Researcher: How does the starting nanobody sit on its target, a TfoX/Sxy family protein from Pseudomonadota?

Target: MANSLAGEVAYTLRGLGDVEVRRFFAGSSLRLGGVQFAFVMKGVLYLRVNDLTRGKFEDAGCKPFSYAGGDRKMTVASYYEAPADVMEDPSMLRRWVRDAHRAAIQAKSAGRRGWQRRAKRT

Starting binder: QVQLQESGGGSVQAGGSLKLSCAASGRTSSILIMGWFRQAPGQDREFVATILGNSMTHYADSVKGRFTISRDNAKNTGYLQMNSLKPEDTAVYYCAAGNELLGDNAEDYDYWGQGTQVTVSS

Predicted starting complex, target first:
């Protein structure tokens, strides 16, 4: 069992299925059913969000992932810090991860819509 | 909506160097991440390197220290500098891009180039 935040989170989530941890830049990604729903970087768990879920992260005071792009701080609005109280409660963590996984699946499904022979629009 | 075109492939002897380019056109402002993958005959596509923006990088262990990924956002072009080339680096190299924060999983990338052949002879 990995002795890292990503490994601890994956262990907590094992009831949801096979959670895979892979290297991801200077941290680790978490995948379920082949779909990335989260990553850990610099000791912080970030969860995938969509427009339906972003508000609860913001209400909790959580920030989106950011990185330095030259002189500017750049943000990635599709991933937010997991709230501390969520991290402390395994049942809450599992629930929030299910939302993150659903958001990630929805994003992949949107990218695959073209194969369904949709009528061309202007 | 984004087109990628690789160039710079070719044949070199072991120990040599090549620099690959990936020119992006179309709706290039949506590109968050660029990556390089490779595929040798009879093998699965293999992750090589990825870059977020112009600063954060991640490399496969097999190329770390020998390959450098970079990106010039003003030119909408990514690069892969390949030094100390080995026969096992022989493959078709593919440029990939996406709108999401992606890592080493080819299935997550939205846009792909046609590939450029790199052949390293002993």
């Amino acid at each position: 069992m990995a002795n890292s935040l990503a490994g601890e989170v994956a262990y907590t989530l094992r009831g949801l299925g096979d959670v895979e941890v892979r290297r991801f830049f200077a941290g680790s990604s978490l995948r379920l059913g082949g779909v990335q729903f989260a990553f850990v970087m610099k000791g912080v768990l970030y969860l995938r969000v969509n427009d339906l879920t972003r508000g609860k992260f913001e209400d909790a005071g959580c920030k989106p992932f950011s990185y330095a792009g030259g002189d500017r701080k750049m943000t990635v609005a599709s991933y937010y810090e997991a709230p501390a109280d969520v991290m402390e409660d395994p049942s809450m963590l599992r629930r929030w991860v299910r939302d993150a996984h659903r958001a990630a699946i929805q994003a992949k499904s949107a990218g695959r819509r073209g194969w369904q022979r949709r009528a061309k629009r202007t | 909506q984004v087109q990628l075109q690789e160039s710079g492939g070719g044949s070199v002897q072991a120990g040599g160097s090549l620099k690959l380019s990936c020119a992006a056109s179309g709706r290039t402002s949506s590109i968050l991440i660029m990556g390089w993958f490779r595929q040798a005959p009879g093998q699965d596509r293999e992750f090589v390197a990825t870059i977020l923006g112009n600063s954060m990088t991640h490399y496969a262990d097999s190329v770390k220290g020998r390959f450098t990924i970079s990106r010039d956002n003003a030119k909408n072009t990514g690069y892969l500098q390949m030094n100390s080339l080995k026969p096992e680096d022989t493959a078709v190299y593919y440029c990939a891009a996406g709108n999401e924060l992606l890592g080493d999983n080819a299935e997550d990338y939205d846009y792909w180039g046609q590939g450029t052949q790199v052949t390293v002879s002993s």

Modeller: None of these binders has been made or assayed, so all structures and outcomes are predictions. Numbering is sequential along each chain, not an antibody scheme.

Binder I33 in CDR1 and T50, L52, M56 and H58 in CDR2 surround target F25, while CDR3 sets L101 into a largely aromatic patch. Binder D61, E100 and D104 form salt bridges with target R23, R48 and R22 respectively, and binder D108 with target R31 and K108.

Researcher: What does the first trial, S55->K with L101->V, do to this binder?

Modeller: S55 hydrogen-bonds to the backbone of target A68, and L101 contacts target F24, F39, F65, V76 and Y79. Predicted affinity falls sharply. Lysine finds no lasting partner, and valine keeps a backbone hydrogen bond to target Q36 but loses target F65 and Y79, probably being too short. Either mutation could be responsible.

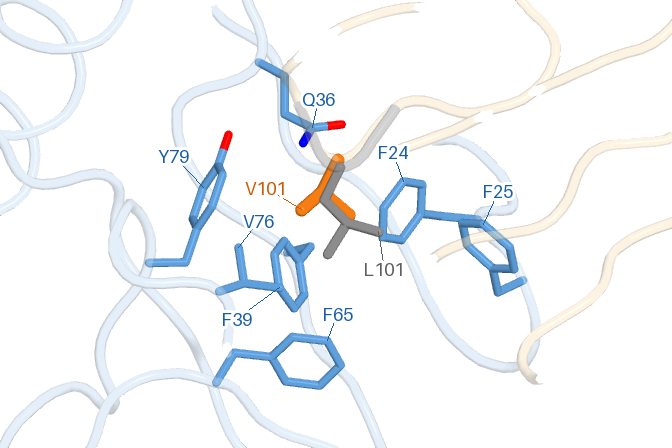
L101->V is shown with the old side chain gray, the new orange, and target residues including F39, F65 and Y79 blue. Only one of the repeated predictions is pictured each time, with dashes for its possible hydrogen bonds; the text goes by what most predictions agree on, which may be fewer bonds.

Researcher: And S55->V, H58->Q and E100->D, on the starting design?

Modeller: S55 bonds to target A68, H58 lies against target R23 and F25, and E100 pairs with target R48. The trio is predicted to stabilize the complex, giving a new parent, the best design so far. Q58 hydrogen-bonds to the backbone of target F25, D100 keeps the salt bridge, and V55 grazes target A68 and G69. The new bond may help, though its effect is not isolated.

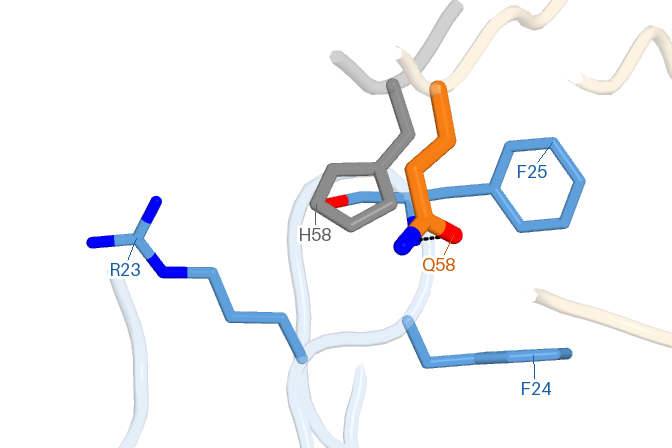
H58->Q is shown beside target R23, F24 and F25.

Researcher: What about L52->E and Y111->V on that parent?

Modeller: L52 rests against target F25 and Y67; Y111 has no stable contact. The modelled interaction gets weaker. E52 keeps both neighbours and hydrogen-bonds to target Y67, and V111 reaches target W115. Placing a charge among aromatic rings may cost more than these contacts repay.

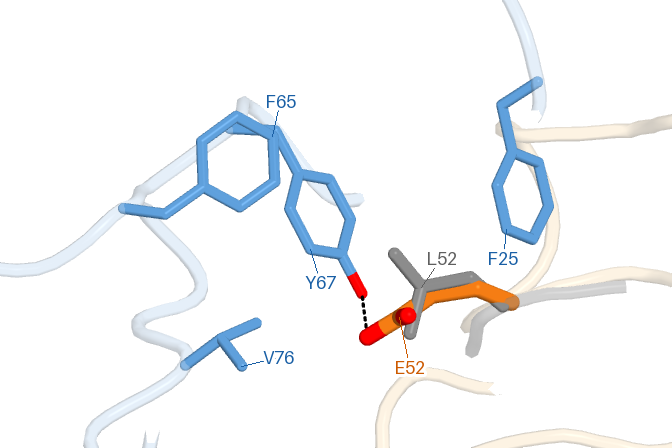
L52->E is shown near target F25 and Y67.

Researcher: How do Q58->E and G103->D fare?

Modeller: Q58 bonds to the backbone of target F25, and G103 brushes target F24. Together they are predicted to diminish binding. E58 retains the bond, and D103 adds salt bridges to target R22 and R31, so the contacts do not explain the loss.

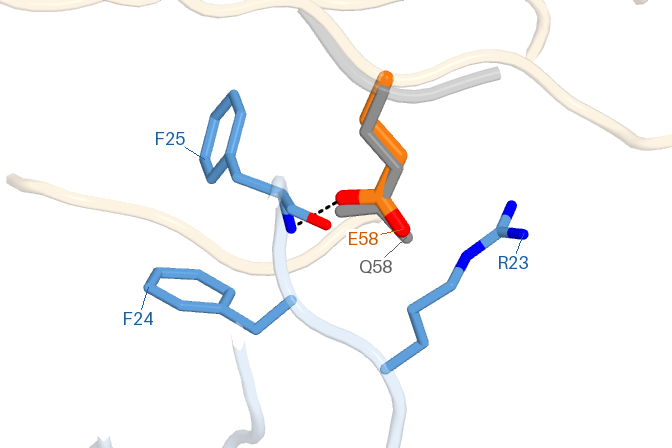
Q58->E is shown with target R23, F24 and F25.

Researcher: What happens with V55->L, D100->V and L101->F?

Modeller: V55 skims target A68 and G69, D100 pairs with target R48, and L101 occupies the aromatic patch. This combination is predicted to be severely damaging. The binder cannot be placed reliably, so its contacts are unknown. Removing the charge or crowding the patch could plausibly contribute.

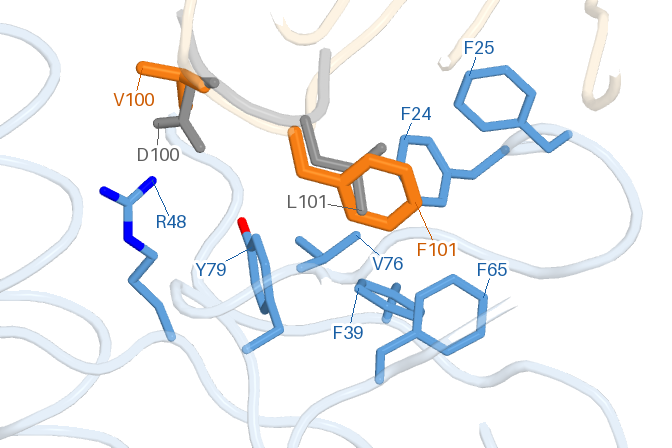
L101->F and D100->V are shown with target F39, R48 and F65.

Researcher: And I33->N, G53->V and G103->A?

Modeller: I33 contacts target F25, while G53 and G103 lightly touch target Y67 and F24 respectively. Predicted affinity falls. A103 now sits against target F24 and V53 remains marginal, but N33 scarcely reaches target F25. Lost hydrophobic contact or glycine flexibility may be the cost.

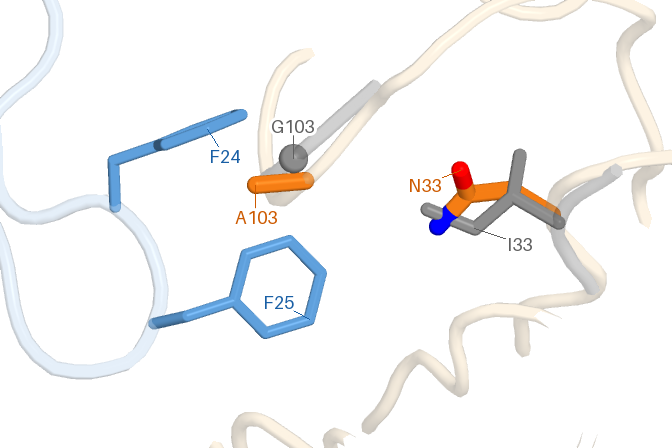
G103->A and I33->N are shown beside target F24 and F25.

Researcher: What follows from L52->A with Q58->L?

Modeller: L52 touches target F25 and Y67, and Q58 supplies the hydrogen bond to target F25. The pair is predicted to destabilize the complex. Alanine no longer reaches target Y67, and leucine meets target R23 and F25 with a side chain that cannot hydrogen-bond. Either loss might matter.

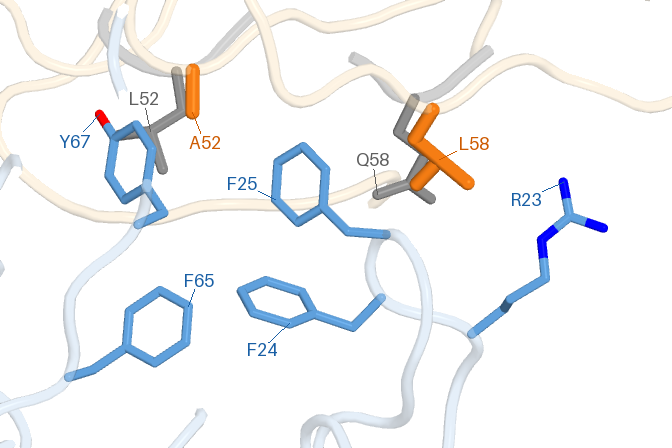
Q58->L and L52->A are shown with target R23, F25 and Y67.

Researcher: How about V55->R, M56->L and D100->E?

Modeller: V55 lies at the fringe, M56 contacts target F25, M41 and Y67, and D100 pairs with target R48. Binding is predicted to diminish. E100 preserves the bridge and R55 only grazes target A68 and G70, while L56 loses target M41. Methionine's reach may fit better, or added positive charge may suit this basic target poorly.

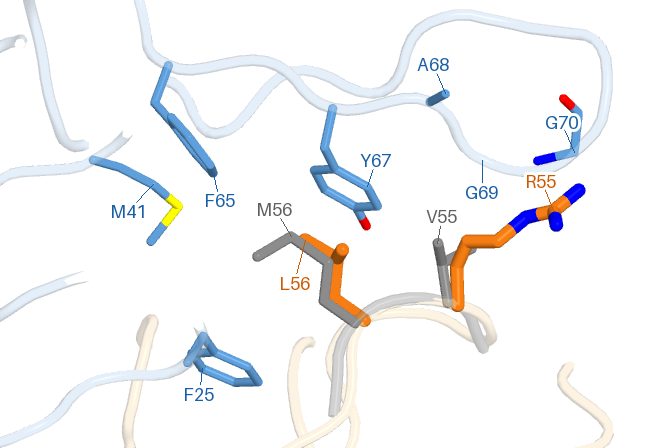
M56->L and V55->R are shown near target F25, M41, Y67 and A68.

Researcher: What do L102->F and Y111->F do?

Modeller: L102 makes glancing contact with target F24 and F25, and Y111 has no steady partner. Both are predicted to be tolerated, with little net change, and the parent stays. Neither phenylalanine gains a contact, which probably explains the indifference.

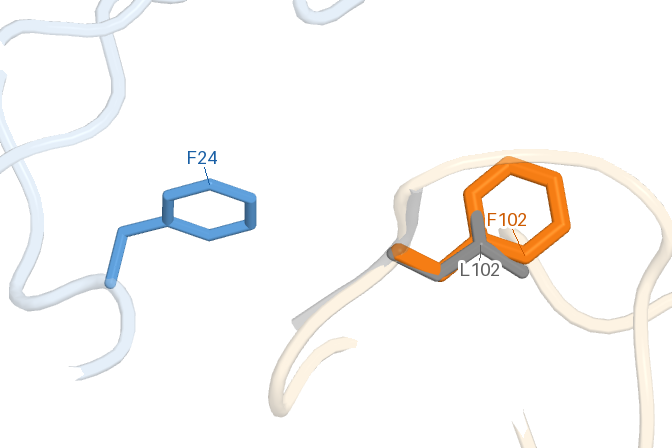
L102->F is shown beside target F24.

Researcher: And T50->D, G103->V and E107->T?

Modeller: T50 lies against target F25, G103 brushes target F24, and E107 holds no contact. The modelled interaction weakens. The binder shifts, V103 meets target Q36, T107 skims target R112, and binder D108 loses its bridge to target R31. D50 puts a charge against target F25, which may be unfavourable, as may bulk at binder position 103.

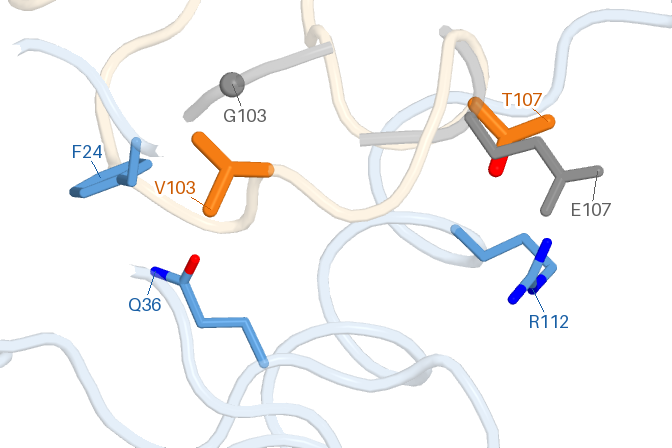
G103->V and E107->T are shown near target F24, Q36 and R112, with the old binder overlaid on the new pose.

Researcher: What comes of L32->A with D100->G?

Modeller: L32 contacts target V76, and D100 bridges to target R48. Predicted affinity drops steeply. A32 only grazes target Y67, G100 has no partner, and binder D108 loses both salt bridges, although binder D104 gains one to target R31. Disrupted charge pairing is a likely cause.

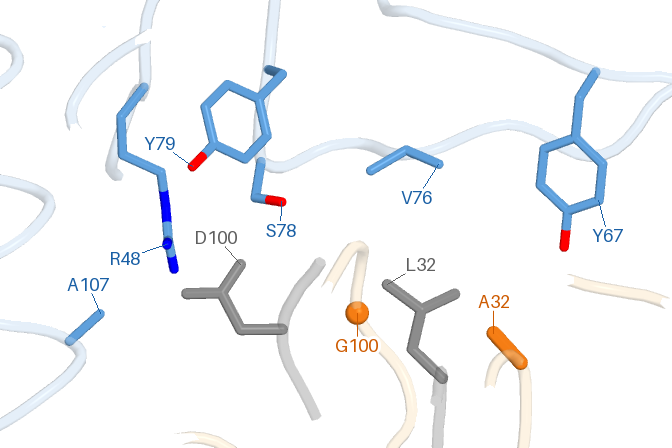
D100->G and L32->A are shown with target R48, Y67 and V76.

Researcher: What about L52->P, L102->F and Y109->W?

Modeller: L52 rests on target F25 and Y67, L102 skims target F24 and F25, and Y109 has no lasting contact. The set is predicted to destabilize the complex greatly. Those contacts look similar afterwards, but the binder moves, separating its D108 from target R31 and its L101 from target Y79. Since L102->F is tolerated in an earlier trial, suspicion falls on proline's backbone restriction or tryptophan's bulk.

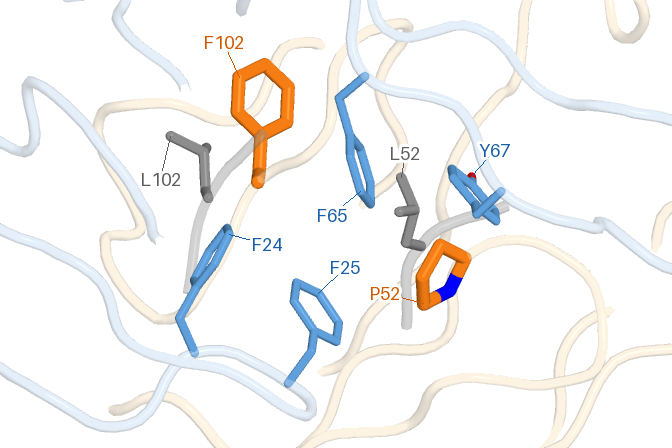
L52->P and L102->F are shown near target F24, F25 and Y67.

Researcher: How do Q58->F and D100->E compare with the parent?

Modeller: Q58 hydrogen-bonds to target F25, and D100 pairs with target R48. Predicted affinity is essentially unchanged, so neither is kept. E100 maintains the bridge, and F58 spreads across target R23, F24 and F25, perhaps compensating for the missing bond.

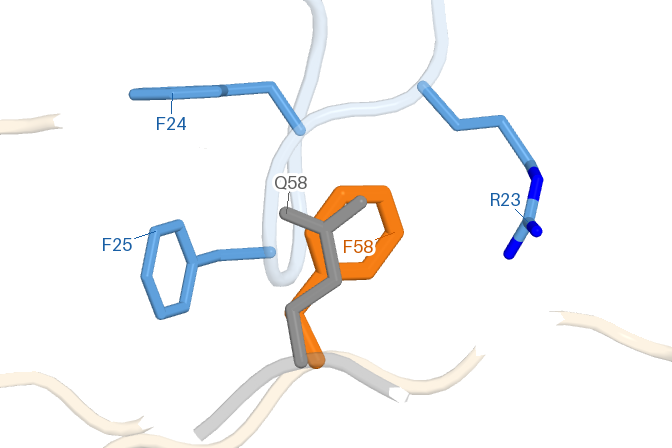
Q58->F is shown with target R23, F24 and F25.

Researcher: And G98->S with E107->D?

Modeller: Neither original residue steadily touches the target. The pair is predicted to be advantageous and joins the parent. The replacements also lack direct contacts, but binder L101 gains target F25 and binder L102 gains target Q36, while binder I33 loses target F25. An indirect adjustment of CDR3 may be responsible.

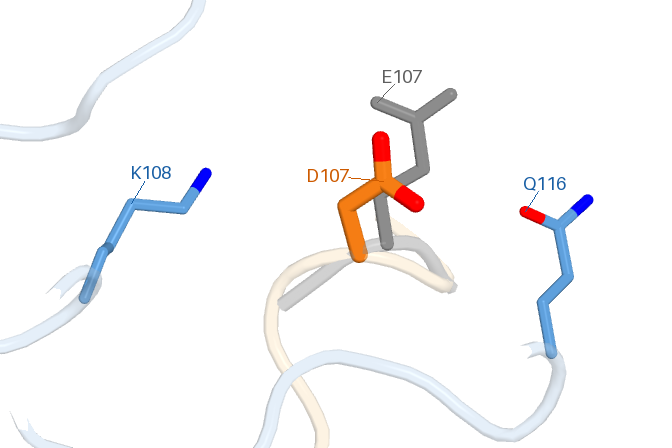
E107->D is shown with target K108 and Q116.

Researcher: What do D100->N and Y109->W do to this parent?

Modeller: D100 forms the salt bridge with target R48, while Y109 has no stable partner. The mutations are predicted to be damaging. N100 offers target R48 only a neutral hydrogen bond, and W109 gains nothing. The missing charge is a likely reason, though tryptophan could contribute.

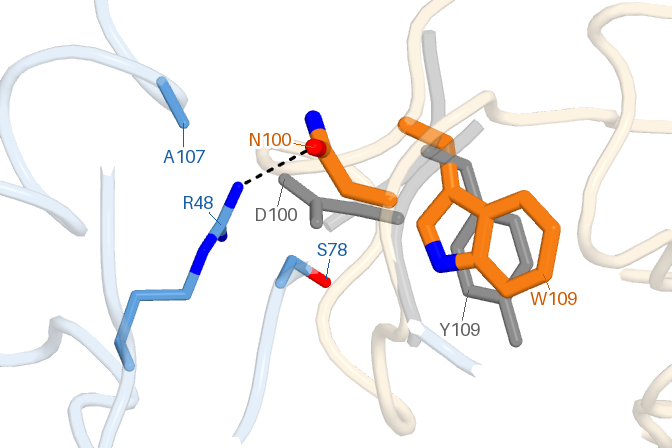
D100->N and Y109->W are shown with target R48, S78 and A107.

Researcher: And L52->H with N105->I?

Modeller: L52 contacts target F25 and Y67, and N105 just reaches target R31. Predicted affinity rises, and both are carried forward. H52 lies against target Y67, hydrogen-bonding to it through backbone and side chain, while I105 settles against target R22 and R31. Histidine may offer polarity without a full charge, and isoleucine may cover the arginines' hydrocarbon stems.

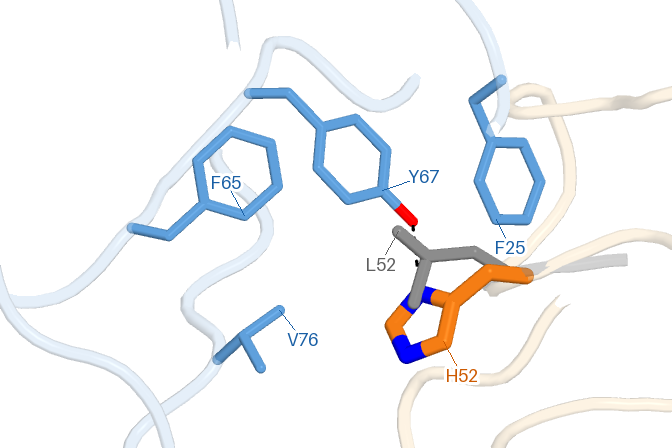
L52->H is shown near target F25, F65 and Y67.

Researcher: Which design is best overall?

Modeller: The one carrying L52->H, S55->V, H58->Q, G98->S, E100->D, N105->I and E107->D. Its modelled interaction is far stronger than the starting design's, and its interface is confidently predicted.

Final binder: QVQLQESGGGSVQAGGSLKLSCAASGRTSSILIMGWFRQAPGQDREFVATIHGNVMTQYADSVKGRFTISRDNAKNTGYLQMNSLKPEDTAVYYCAASNDLLGDIADDYDYWGQGTQVTVSS

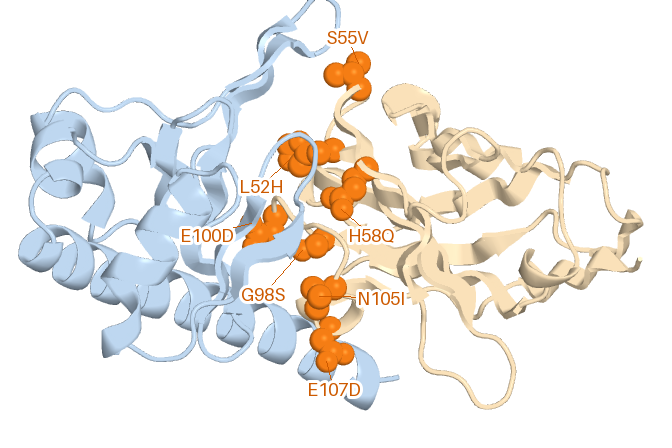
The final complex is shown with the target pale blue, the binder pale orange, and side chains that differ from the start as orange spheres.

Researcher: What does this target want from a binder?

Modeller: The predictions favor an uncharged core against the target's aromatic residues, bordered by acids that meet its basic ones. In the binder, that means leucine at 101, T50 and M56 against target F25, and histidine at 52 bonding to target Y67. Binder position 58 suits glutamine or phenylalanine. Position 100 wants either acid for target R48, while binder D61, D104 and D108 supply further salt bridges and I105 lies against target arginines.

The predictions disfavor designs that neutralize binder position 100, resize L101, replace G103, put proline at 52, or place acids against target F25. These mutations all come in combinations, so each individual preference remains an inference.